The target, a heterodisulfide reductase subunit A-like protein from Methanomicrobiales (possibly a single domain of it): MEISPSPSILMEVYIDRVFCNGCGTCEEMCSMGVFQVNHRTHKAEAIRPQLCIGCFKCREFCPTQAIAPRWIMRVS

The starting design, an antibody Fv: VH: QVQLVQSGAEVKKPGASVKVSCKAFGYDTTKTAIHWVRQAPGQGLEWVGWIFGGTGGTNYAQKFQGRVTMTRDTSISTAYMELSRLRSDDTAVYYCARFDKLQSSPAIWGQGTMVTVSS VL: DIQMTQSPSSVSASVGDRVTIACRASESVVILLNWYQQRPGKAPQLLIYAASNLQSGVPSRFSGSGSGTDFTLTINSLQPEDFATYYCQQWFSFPYTFGGGTKLEIK

A model of the two together, with the target as the first chain:
């Protein structure tokens, strides 16, 4: 994919793999399907970060505080 | 087939407690949350809270904080909602539900459990 | 908490009519708004999820629209089985909250 982001506010999703315990809370709480637990690594991954709408449920309920969604400004 | 089956109707006195069960069939309960929603007779729907099967983590609506306890037993795929210090305005049908926005998992509701609180 | 206001609270209509039901959120829920149908004595059933997506098995005469705070459920060409109570529900933030319901009655 070779598409530059348009000028907008975007959500970047960071998952700290050191702290993530793979419990799957973020996968269940995310209404937009951003997260999936990888069965090989037993860590959460943001497989569709572009769908994030900034509700922060994943951050609030992550038991290890491994998830940091962030608003960023992108200029195209 | 995914299904949620709840325990039977209960009649309680004010001040008592009630514990409603919700047994899940057809999916891995450790990967989903069960939500509880109630409906007083002739009234609308009210969200009580959820429990996540994997961790036992809970979140309760503020109105029920301190009176509701949600638990689960993963070995029998069953979630529970216990409401204490019952009042007459707790009379309602209590539903368990699995809300799932992912493509192949439609919203699934239990059949409801009528809890009647009367003197 | 996000308050959900439904209107009208009841509507009387005939088979074949087009009915529109509104739902307003007290703050933006983006598109995270579901519509449910509830027949007397039954659990609610999902009709529309995420504002406009028709649940599998739901007839195409049902449609949803809206985003942010204002949402609409439309039923085109009412059928006898459509006489029920309809609820909107936001799932943007906890506590999840429901509208007060719209009872659709046969004229």
């Amino acid at each position: 994919m070779e598409i530059s982001p348009s000028p907008s506010i975007l959500m970047e999703v960071y998952i700290d793999r050191v702290f993530c315990n793979g419990c799957g809370t973020c996968e269940e709480m995310c209404s937009m399907g951003v997260f999936q637990v990888n069965h090989r690594t037993h860590k959460a991954e943001a497989i569709r970060p572009q769908l994030c709408i900034g509700c922060f449920k994943c951050r609030e309920f992550c038991p290890t505080q491994a998830i940091a969604p962030r608003w960023i400004m992108r200029v195209s | 087939q995914v299904q949620l089956v709840q325990s039977g109707a209960e009649v309680k006195k004010p001040g008592a407690s009630v514990k409603v069960s919700c047994k899940a069939f057809g999916y891995d309960t450790t990967k989903t949350a069960i939500h509880w929603v109630r409906q007083a007779p002739g009234q609308g729907l009210e969200w009580v809270g959820w429990i996540f099967g994997g961790t036992g983590g809970t979140n309760y609506a503020q109105k029920f904080q301190g009176r509701v306890t949600m638990t689960r037993d993963t070995s029998i795929s069953t979630a529970y909602m216990e409401l204490s210090r019952l009042r007459s305005d707790d009379t309602a049908v209590y539903y368990c539900a699995r809300f799932d926005k992912l493509q192949s998992s439609p919203a699934i509701w239990g059949q409801g459990t009528m809890v009647t609180v009367s003197s | 908490d996000i308050q959900m206001t439904q209107s009208p609270s009841s509507v009387s209509a005939s088979v074949g009519d087009r009915v529109t039901i509104a739902c307003r959120a007290s703050e933006s829920v983006v598109i995270l708004l579901n519509w449910y149908q509830q027949r007397p004595g039954k659990a609610p059933q999902l009709l529309i999820y995420a504002a406009s997506n028709l649940q599998s098995g739901v007839p195409s005469r049902f449609s949803g629209s809206g985003s942010g705070t204002d949402f609409t459920l439309t039923i085109n060409s009412l059928q006898p089985e459509d006489f029920a109570t309809y609820y909107c529900q936001q799932w943007f933030s906890f506590p999840y909250t429901f509208g007060g319901g719209t009872k659709l009655e046969i004229k």

The site spanned short helices and the loops beside them. VH lay against target C23, G24, T25, E28, M29 and F61, while VL covered target S31, I53, C55 and K57 and shared M29 and F61. Binder residues are marked VH or VL, and numbering is sequential along each chain, with no antibody scheme applied. All structures and outcomes were computed predictions, and none was confirmed by experiment. Each step was made on the working design, the best variant up to that point, and compared with it.

Step 1 was VL L32→Y, in CDR-L1, where the leucine rested against target S31 and I53. The modelled interface deteriorated sharply, and the leucine stayed. The variant could not be placed reliably on the target, so the tyrosine's contacts were unknown. A large, rigid ring may have fitted poorly in the space the leucine had filled.

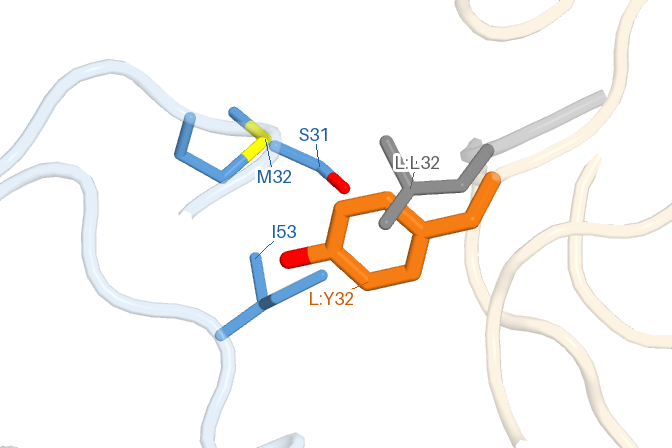
VL L32→Y overlaid on the working design's pose near target S31, M32 and I53, with the old side chain gray, the new one orange and target residues blue. Here and below, any dashes link polar atoms that lie close in one sampled model; the text counts only contacts that most of the models share.

Step 2 combined VH L102→F, at a CDR-H3 position with no consistent target contact, and VL L32→D, at the leucine touching target S31 and I53. With this pair the modelled interface deteriorated, and neither was kept. No dependable binding pose emerged. Putting a charge beside the hydrophobic target I53 was a plausible cost, but the two replacements could not be judged separately.

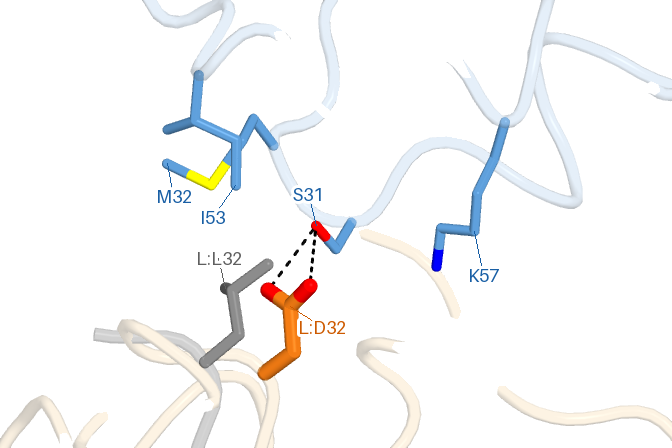
VL L32→D with target S31, M32, I53 and K57.

In step 3, VL Q55→E put a negative charge on a CDR-L2 position that had no regular partner on the target. A large deterioration of the modelled interface followed, so the glutamine remained. The placement of the variant was uncertain, and the contacts offered no explanation.

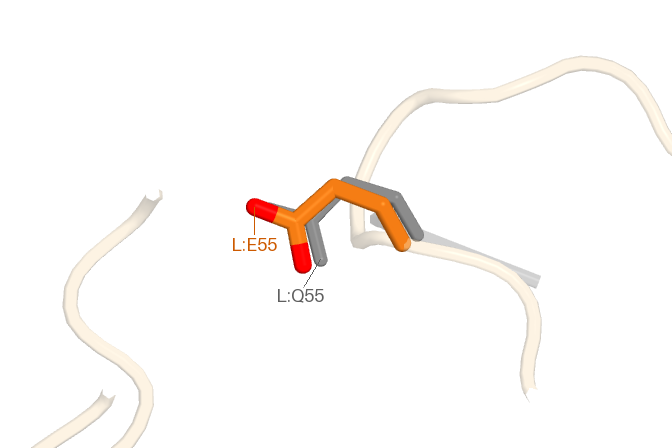
VL Q55→E overlaid on the working design's pose, with no target residue close enough to draw.

Step 4 tried VH Q103→F in CDR-H3, where the glutamine made no lasting contact with the target. The modelled interface improved greatly, and this variant became the working design. The phenylalanine lay against target R48 and L51. Elsewhere, VL L32 gained contact with target M32, and VL F92 formed a backbone hydrogen bond to target K57. The ring probably extended the interface by covering nonpolar surface, which both a leucine and the stem of an arginine can offer.

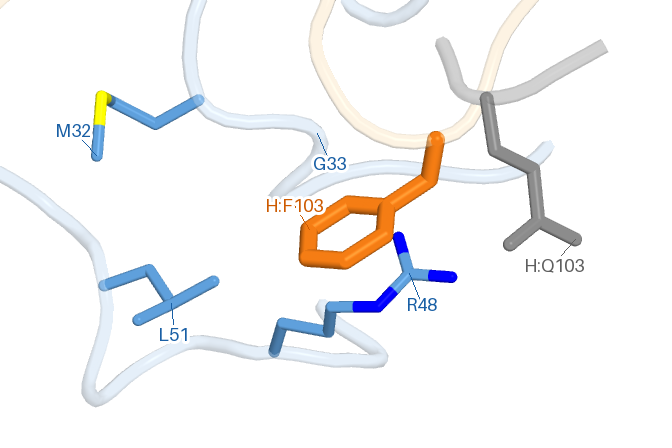
VH Q103→F with target M32, G33, R48 and L51.

Step 5 was VH T32→Y, at a CDR-H1 threonine that only grazed target E28. It was dropped after the modelled interface deteriorated severely. The prediction gave no trustworthy arrangement of the complex. One possibility was that a broad, stiff aromatic side chain could not be accommodated here.

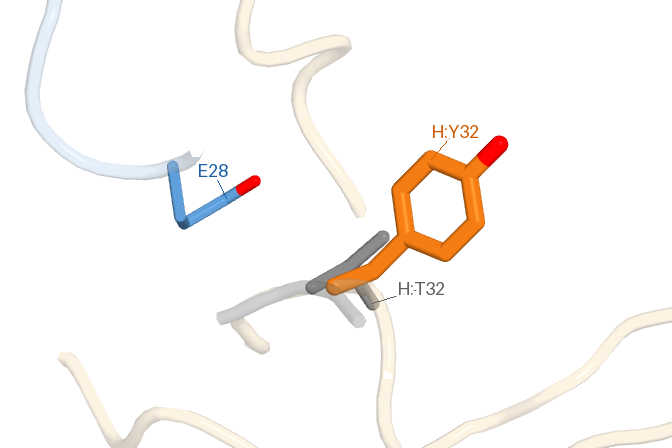
VH T32→Y overlaid on the working design's pose beside target E28.

Step 6 made VL W91→D in CDR-L3. The tryptophan had leaned on target S31 and made backbone hydrogen bonds to target S31 and K57. The modelled interface improved, and the aspartate was carried forward. It hydrogen-bonded to target S31 and kept the backbone bond to K57. VL I31 now reached target M32, although VL F92 lost its backbone bond to target K57. A small hydrogen-bond acceptor seemed to suit the serine better than a bulky indole did.

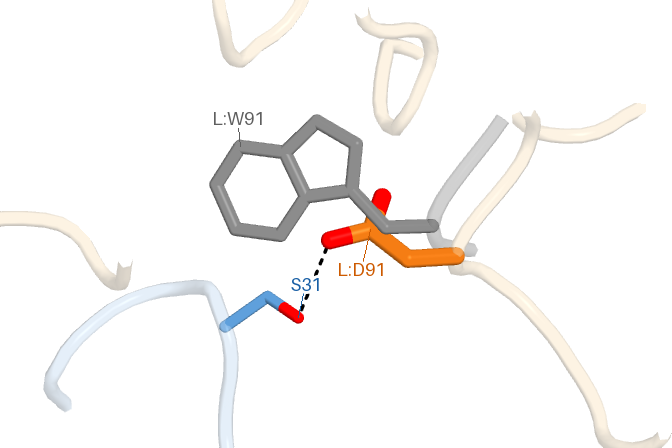
VL W91→D beside target S31.

In step 7, VH G57→M added a side chain in CDR-H2, where the glycine had not engaged the target consistently. The modelled interface held about level, and the working design kept its glycine. The methionine did reach target F61 and P63, but this extra nonpolar contact was apparently worth little alone.

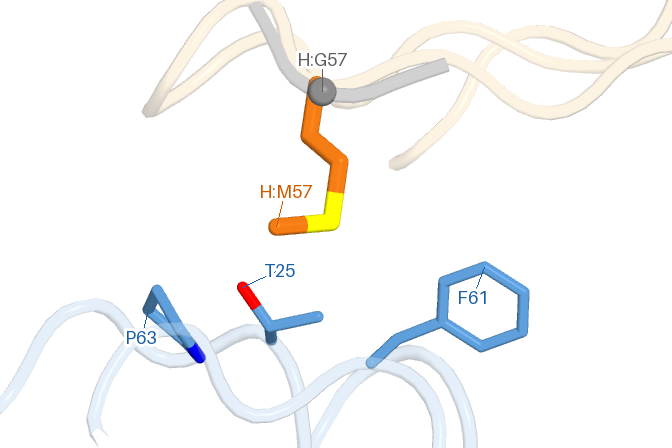
VH G57→M with target T25, F61 and P63.

Step 8, VH T29→F, changed a CDR-H1 residue with no stable contact to the target. There was no appreciable change in the modelled interface, and the replacement was set aside. The phenylalanine found no partner either, probably because the position lay too far from the target.

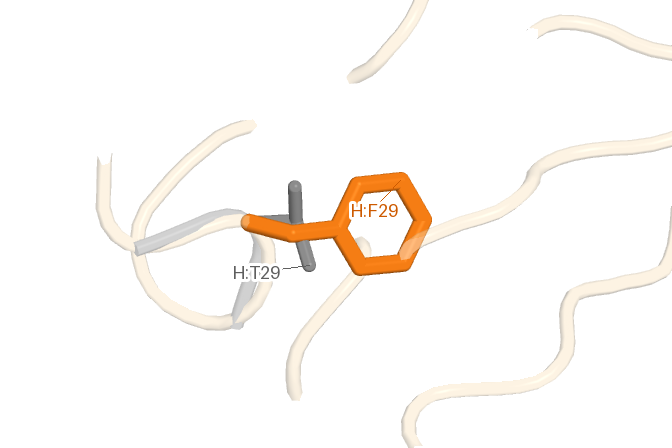
VH T29→F, with no target residue near enough to show.

Step 9 was VL F92→Q, at a CDR-L3 ring that sat against target I53 and C55. The modelled interface deteriorated markedly, so the phenylalanine was retained. The glutamine still touched target C55 but no longer I53. A flexible, polar side chain was likely a poor cover for this hydrophobic stretch of loop.

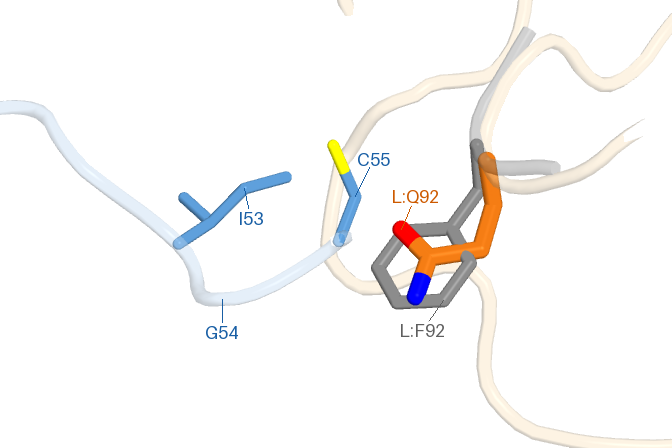
VL F92→Q with target I53, G54 and C55.

Step 10 paired VH T32→R with VH G57→M. The threonine had brushed target E28, and the glycine had no regular contact. Together they improved the modelled interface, and both entered the working design. The arginine lay along target E28 and formed a salt bridge with it, the methionine met target F61 and P63, and VH K101 gained a hydrogen bond to the backbone of target E27.

Since the methionine alone had been neutral in step 7, the arginine was the likely source of the gain, though it may have needed the methionine alongside it. Unlike the tyrosine of step 5, it could bend and present a positive charge to the glutamate.

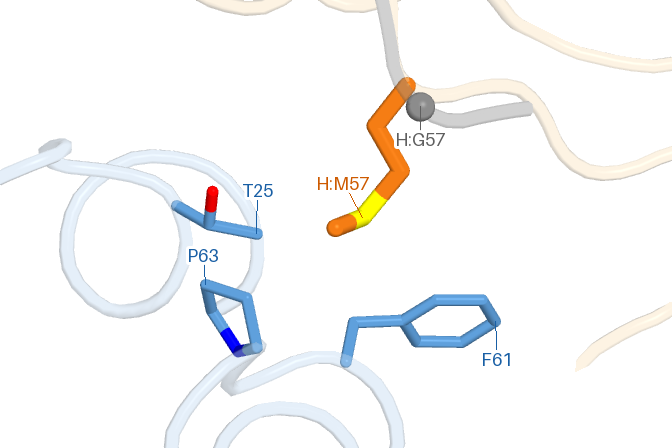
VH G57→M, one of the paired replacements, with target T25, F61 and P63.

Step 11 made two replacements in CDR-H3, VH K101→Y and VH F103→T. The lysine had touched target E28 and S31, with a salt bridge to E28 and a hydrogen bond to the E27 backbone, while the phenylalanine had covered target R48 and L51. The modelled interface deteriorated steeply, and the pair was discarded. The tyrosine kept only the contact with target S31, the threonine held none, and VH L102 lost a backbone-to-backbone hydrogen bond with target S31. Both the lost charge pair and the lost packing could have mattered, in unknown shares.

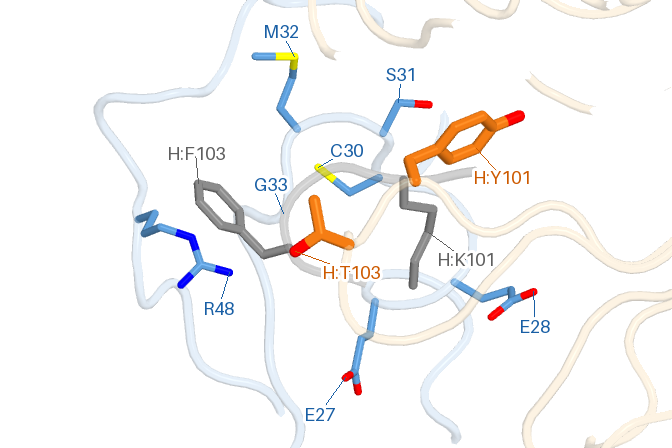
VH K101→Y and VH F103→T with target E27, E28, C30, S31, M32, G33 and R48.

In step 12, VH K31→R altered a CDR-H1 lysine in marginal contact with target E28 and H39. This left the modelled interface much as it was, and the lysine stayed. The arginine formed a salt bridge with target E27, perhaps one too exposed to water to add much.

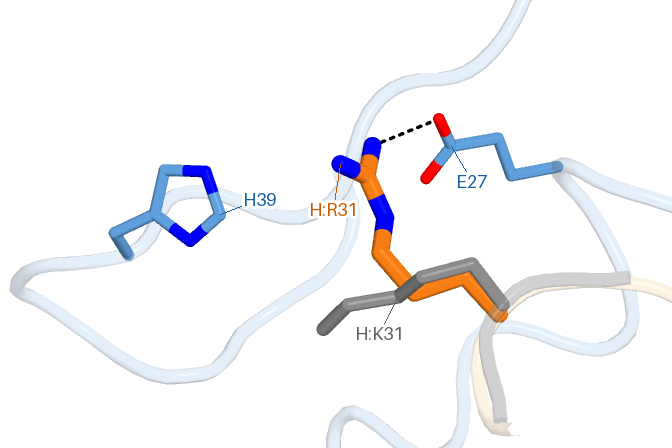
VH K31→R with target E27 and H39.

Step 13 repeated VH T29→F, now with VH R32 and VH M57 in place and the threonine still lacking a target partner. The modelled interface again held steady, and the replacement was not adopted. As before, the ring made no consistent contact.

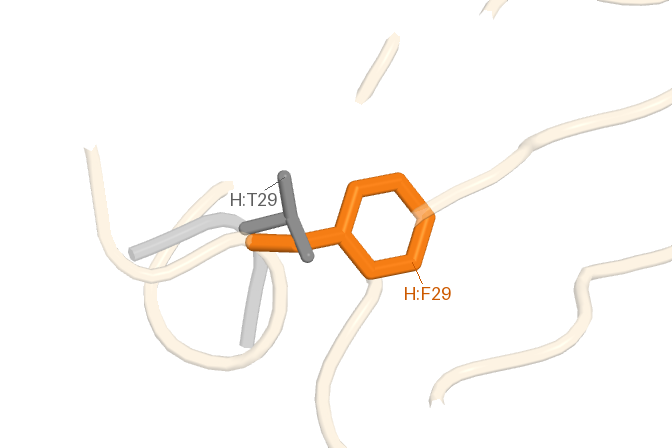
VH T29→F on the updated working design, with no target residue within drawing range.

Step 14 joined VH N59→P in CDR-H2 to VL F92→L. The asparagine had touched target F61, and the phenylalanine by now spanned target I53, G54 and C55. The result was a much deteriorated modelled interface, and neither replacement was kept. The proline still met target F61, but the leucine reached only C55. VH W50 also lost target F61, and VL F94 lost target K57. The loss of target I53 echoed step 9, suggesting that the reach of the ring mattered as well as its hydrophobicity. The proline may also have distorted its surroundings, however, so the cause remained unresolved.

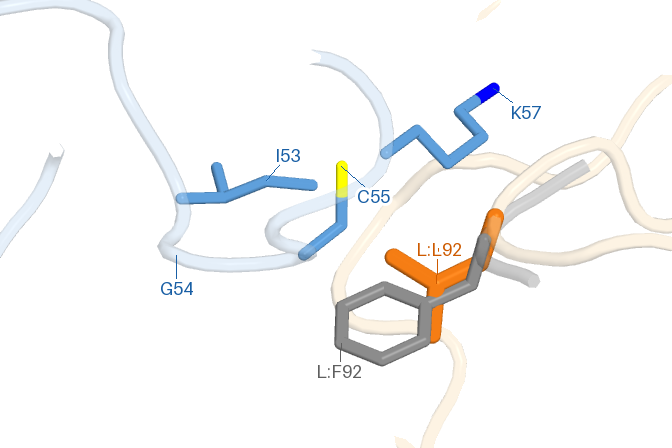
VL F92→L with target I53, G54, C55 and K57.

Step 15, VL I31→V, shortened a CDR-L1 side chain that lay on target M32. The modelled interface was essentially unchanged, and the isoleucine remained. Valine made the same contact, so the extra carbon appeared dispensable.

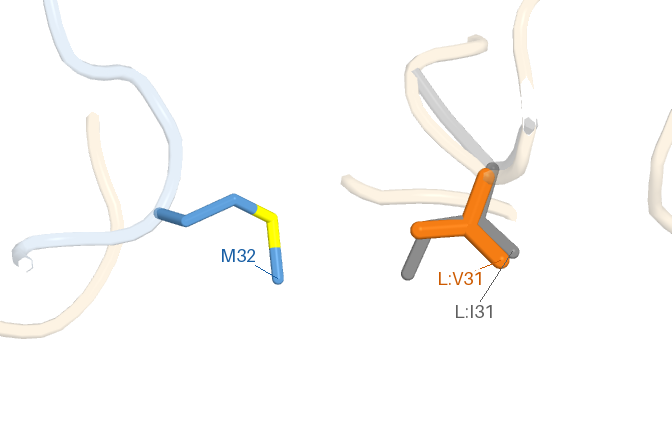
VL I31→V beside target M32.

Step 16 was VH L102→Q. The leucine had rested on target M32 and shared a backbone-to-backbone hydrogen bond with target S31. The modelled interface neither improved nor deteriorated noticeably, and the working design stood. Glutamine preserved both interactions, probably because the bond needed no particular side chain and its methylene groups could still lie against the methionine.

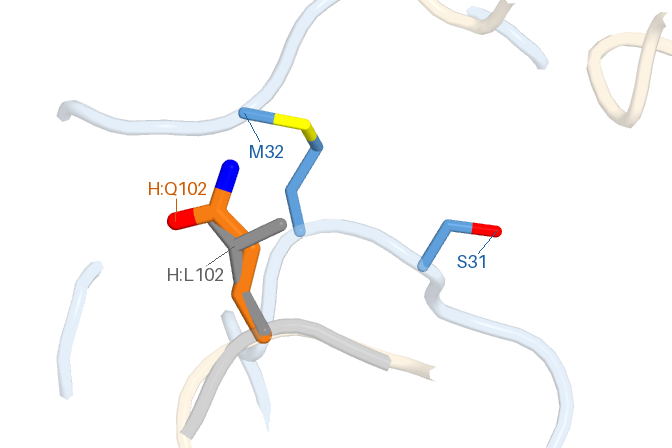
VH L102→Q with target S31 and M32.

In step 17, VL Y96→L replaced a CDR-L3 tyrosine that hydrogen-bonded to target K57. The modelled interface came out about the same, and the tyrosine was kept. The leucine had no persistent contact, but VL D91 gained a salt bridge with target K57, which may have made up for the lost bond.

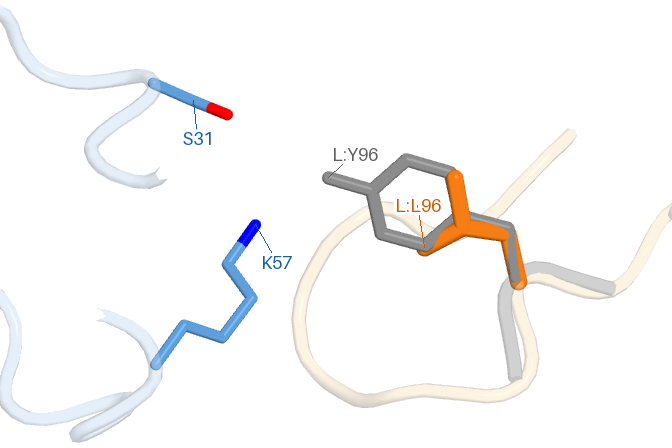
VL Y96→L with target S31 and K57.

The best design overall was the one from step 10, carrying VH T32→R, VH G57→M, VH Q103→F and VL W91→D. Its modelled interface was greatly improved over the start and was predicted with confidence.

Its sequence: VH: QVQLVQSGAEVKKPGASVKVSCKAFGYDTTKRAIHWVRQAPGQGLEWVGWIFGGTGMTNYAQKFQGRVTMTRDTSISTAYMELSRLRSDDTAVYYCARFDKLFSSPAIWGQGTMVTVSS VL: DIQMTQSPSSVSASVGDRVTIACRASESVVILLNWYQQRPGKAPQLLIYAASNLQSGVPSRFSGSGSGTDFTLTINSLQPEDFATYYCQQDFSFPYTFGGGTKLEIK

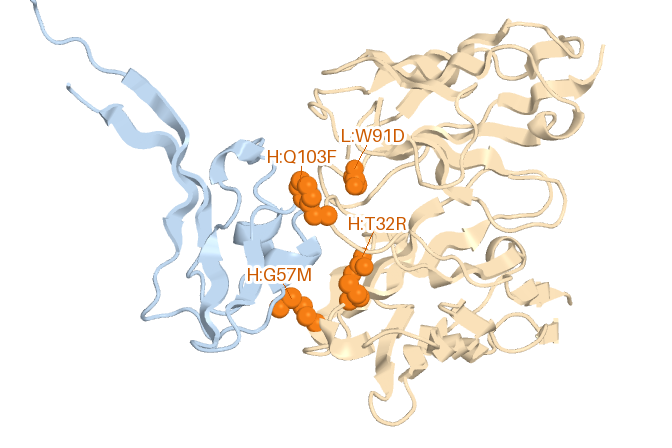
The whole final complex, with the target pale blue, the binder pale orange and the side chains that differ from the start as orange spheres.

Taken together, the predictions favored a binder with polar partners for target E28, S31 and K57, and nonpolar cover on the surfaces around them. Target E28 was best served by long, positive side chains, at VH R32 and VH K101. Target S31 suited a small acceptor at VL D91 and also paired with the backbone of VH L102, while target K57 accepted a side-chain partner from either VL Y96 or VL D91. Aromatic rings were favored at VH F103, over target R48 and L51, and at VL F92, over target I53 to C55, with the aliphatic VL L32 nearby. VH A33, W50, F52 and T55 and VL F94 also carried contacts but were never varied.

The predictions disfavored tyrosine at position 32 of either chain, glutamine at VL 92 and glutamate at VL 55. They also went against VL D32 with VH F102, VH Y101 with VH T103, and VH P59 with VL L92, though these were seen only as pairs. VH 29, VH 31, VL 31 and VL 96 tolerated the replacements tried, as VH 102 did glutamine, and an added contact at VH 31 or VH 57 was not enough by itself to improve predicted binding.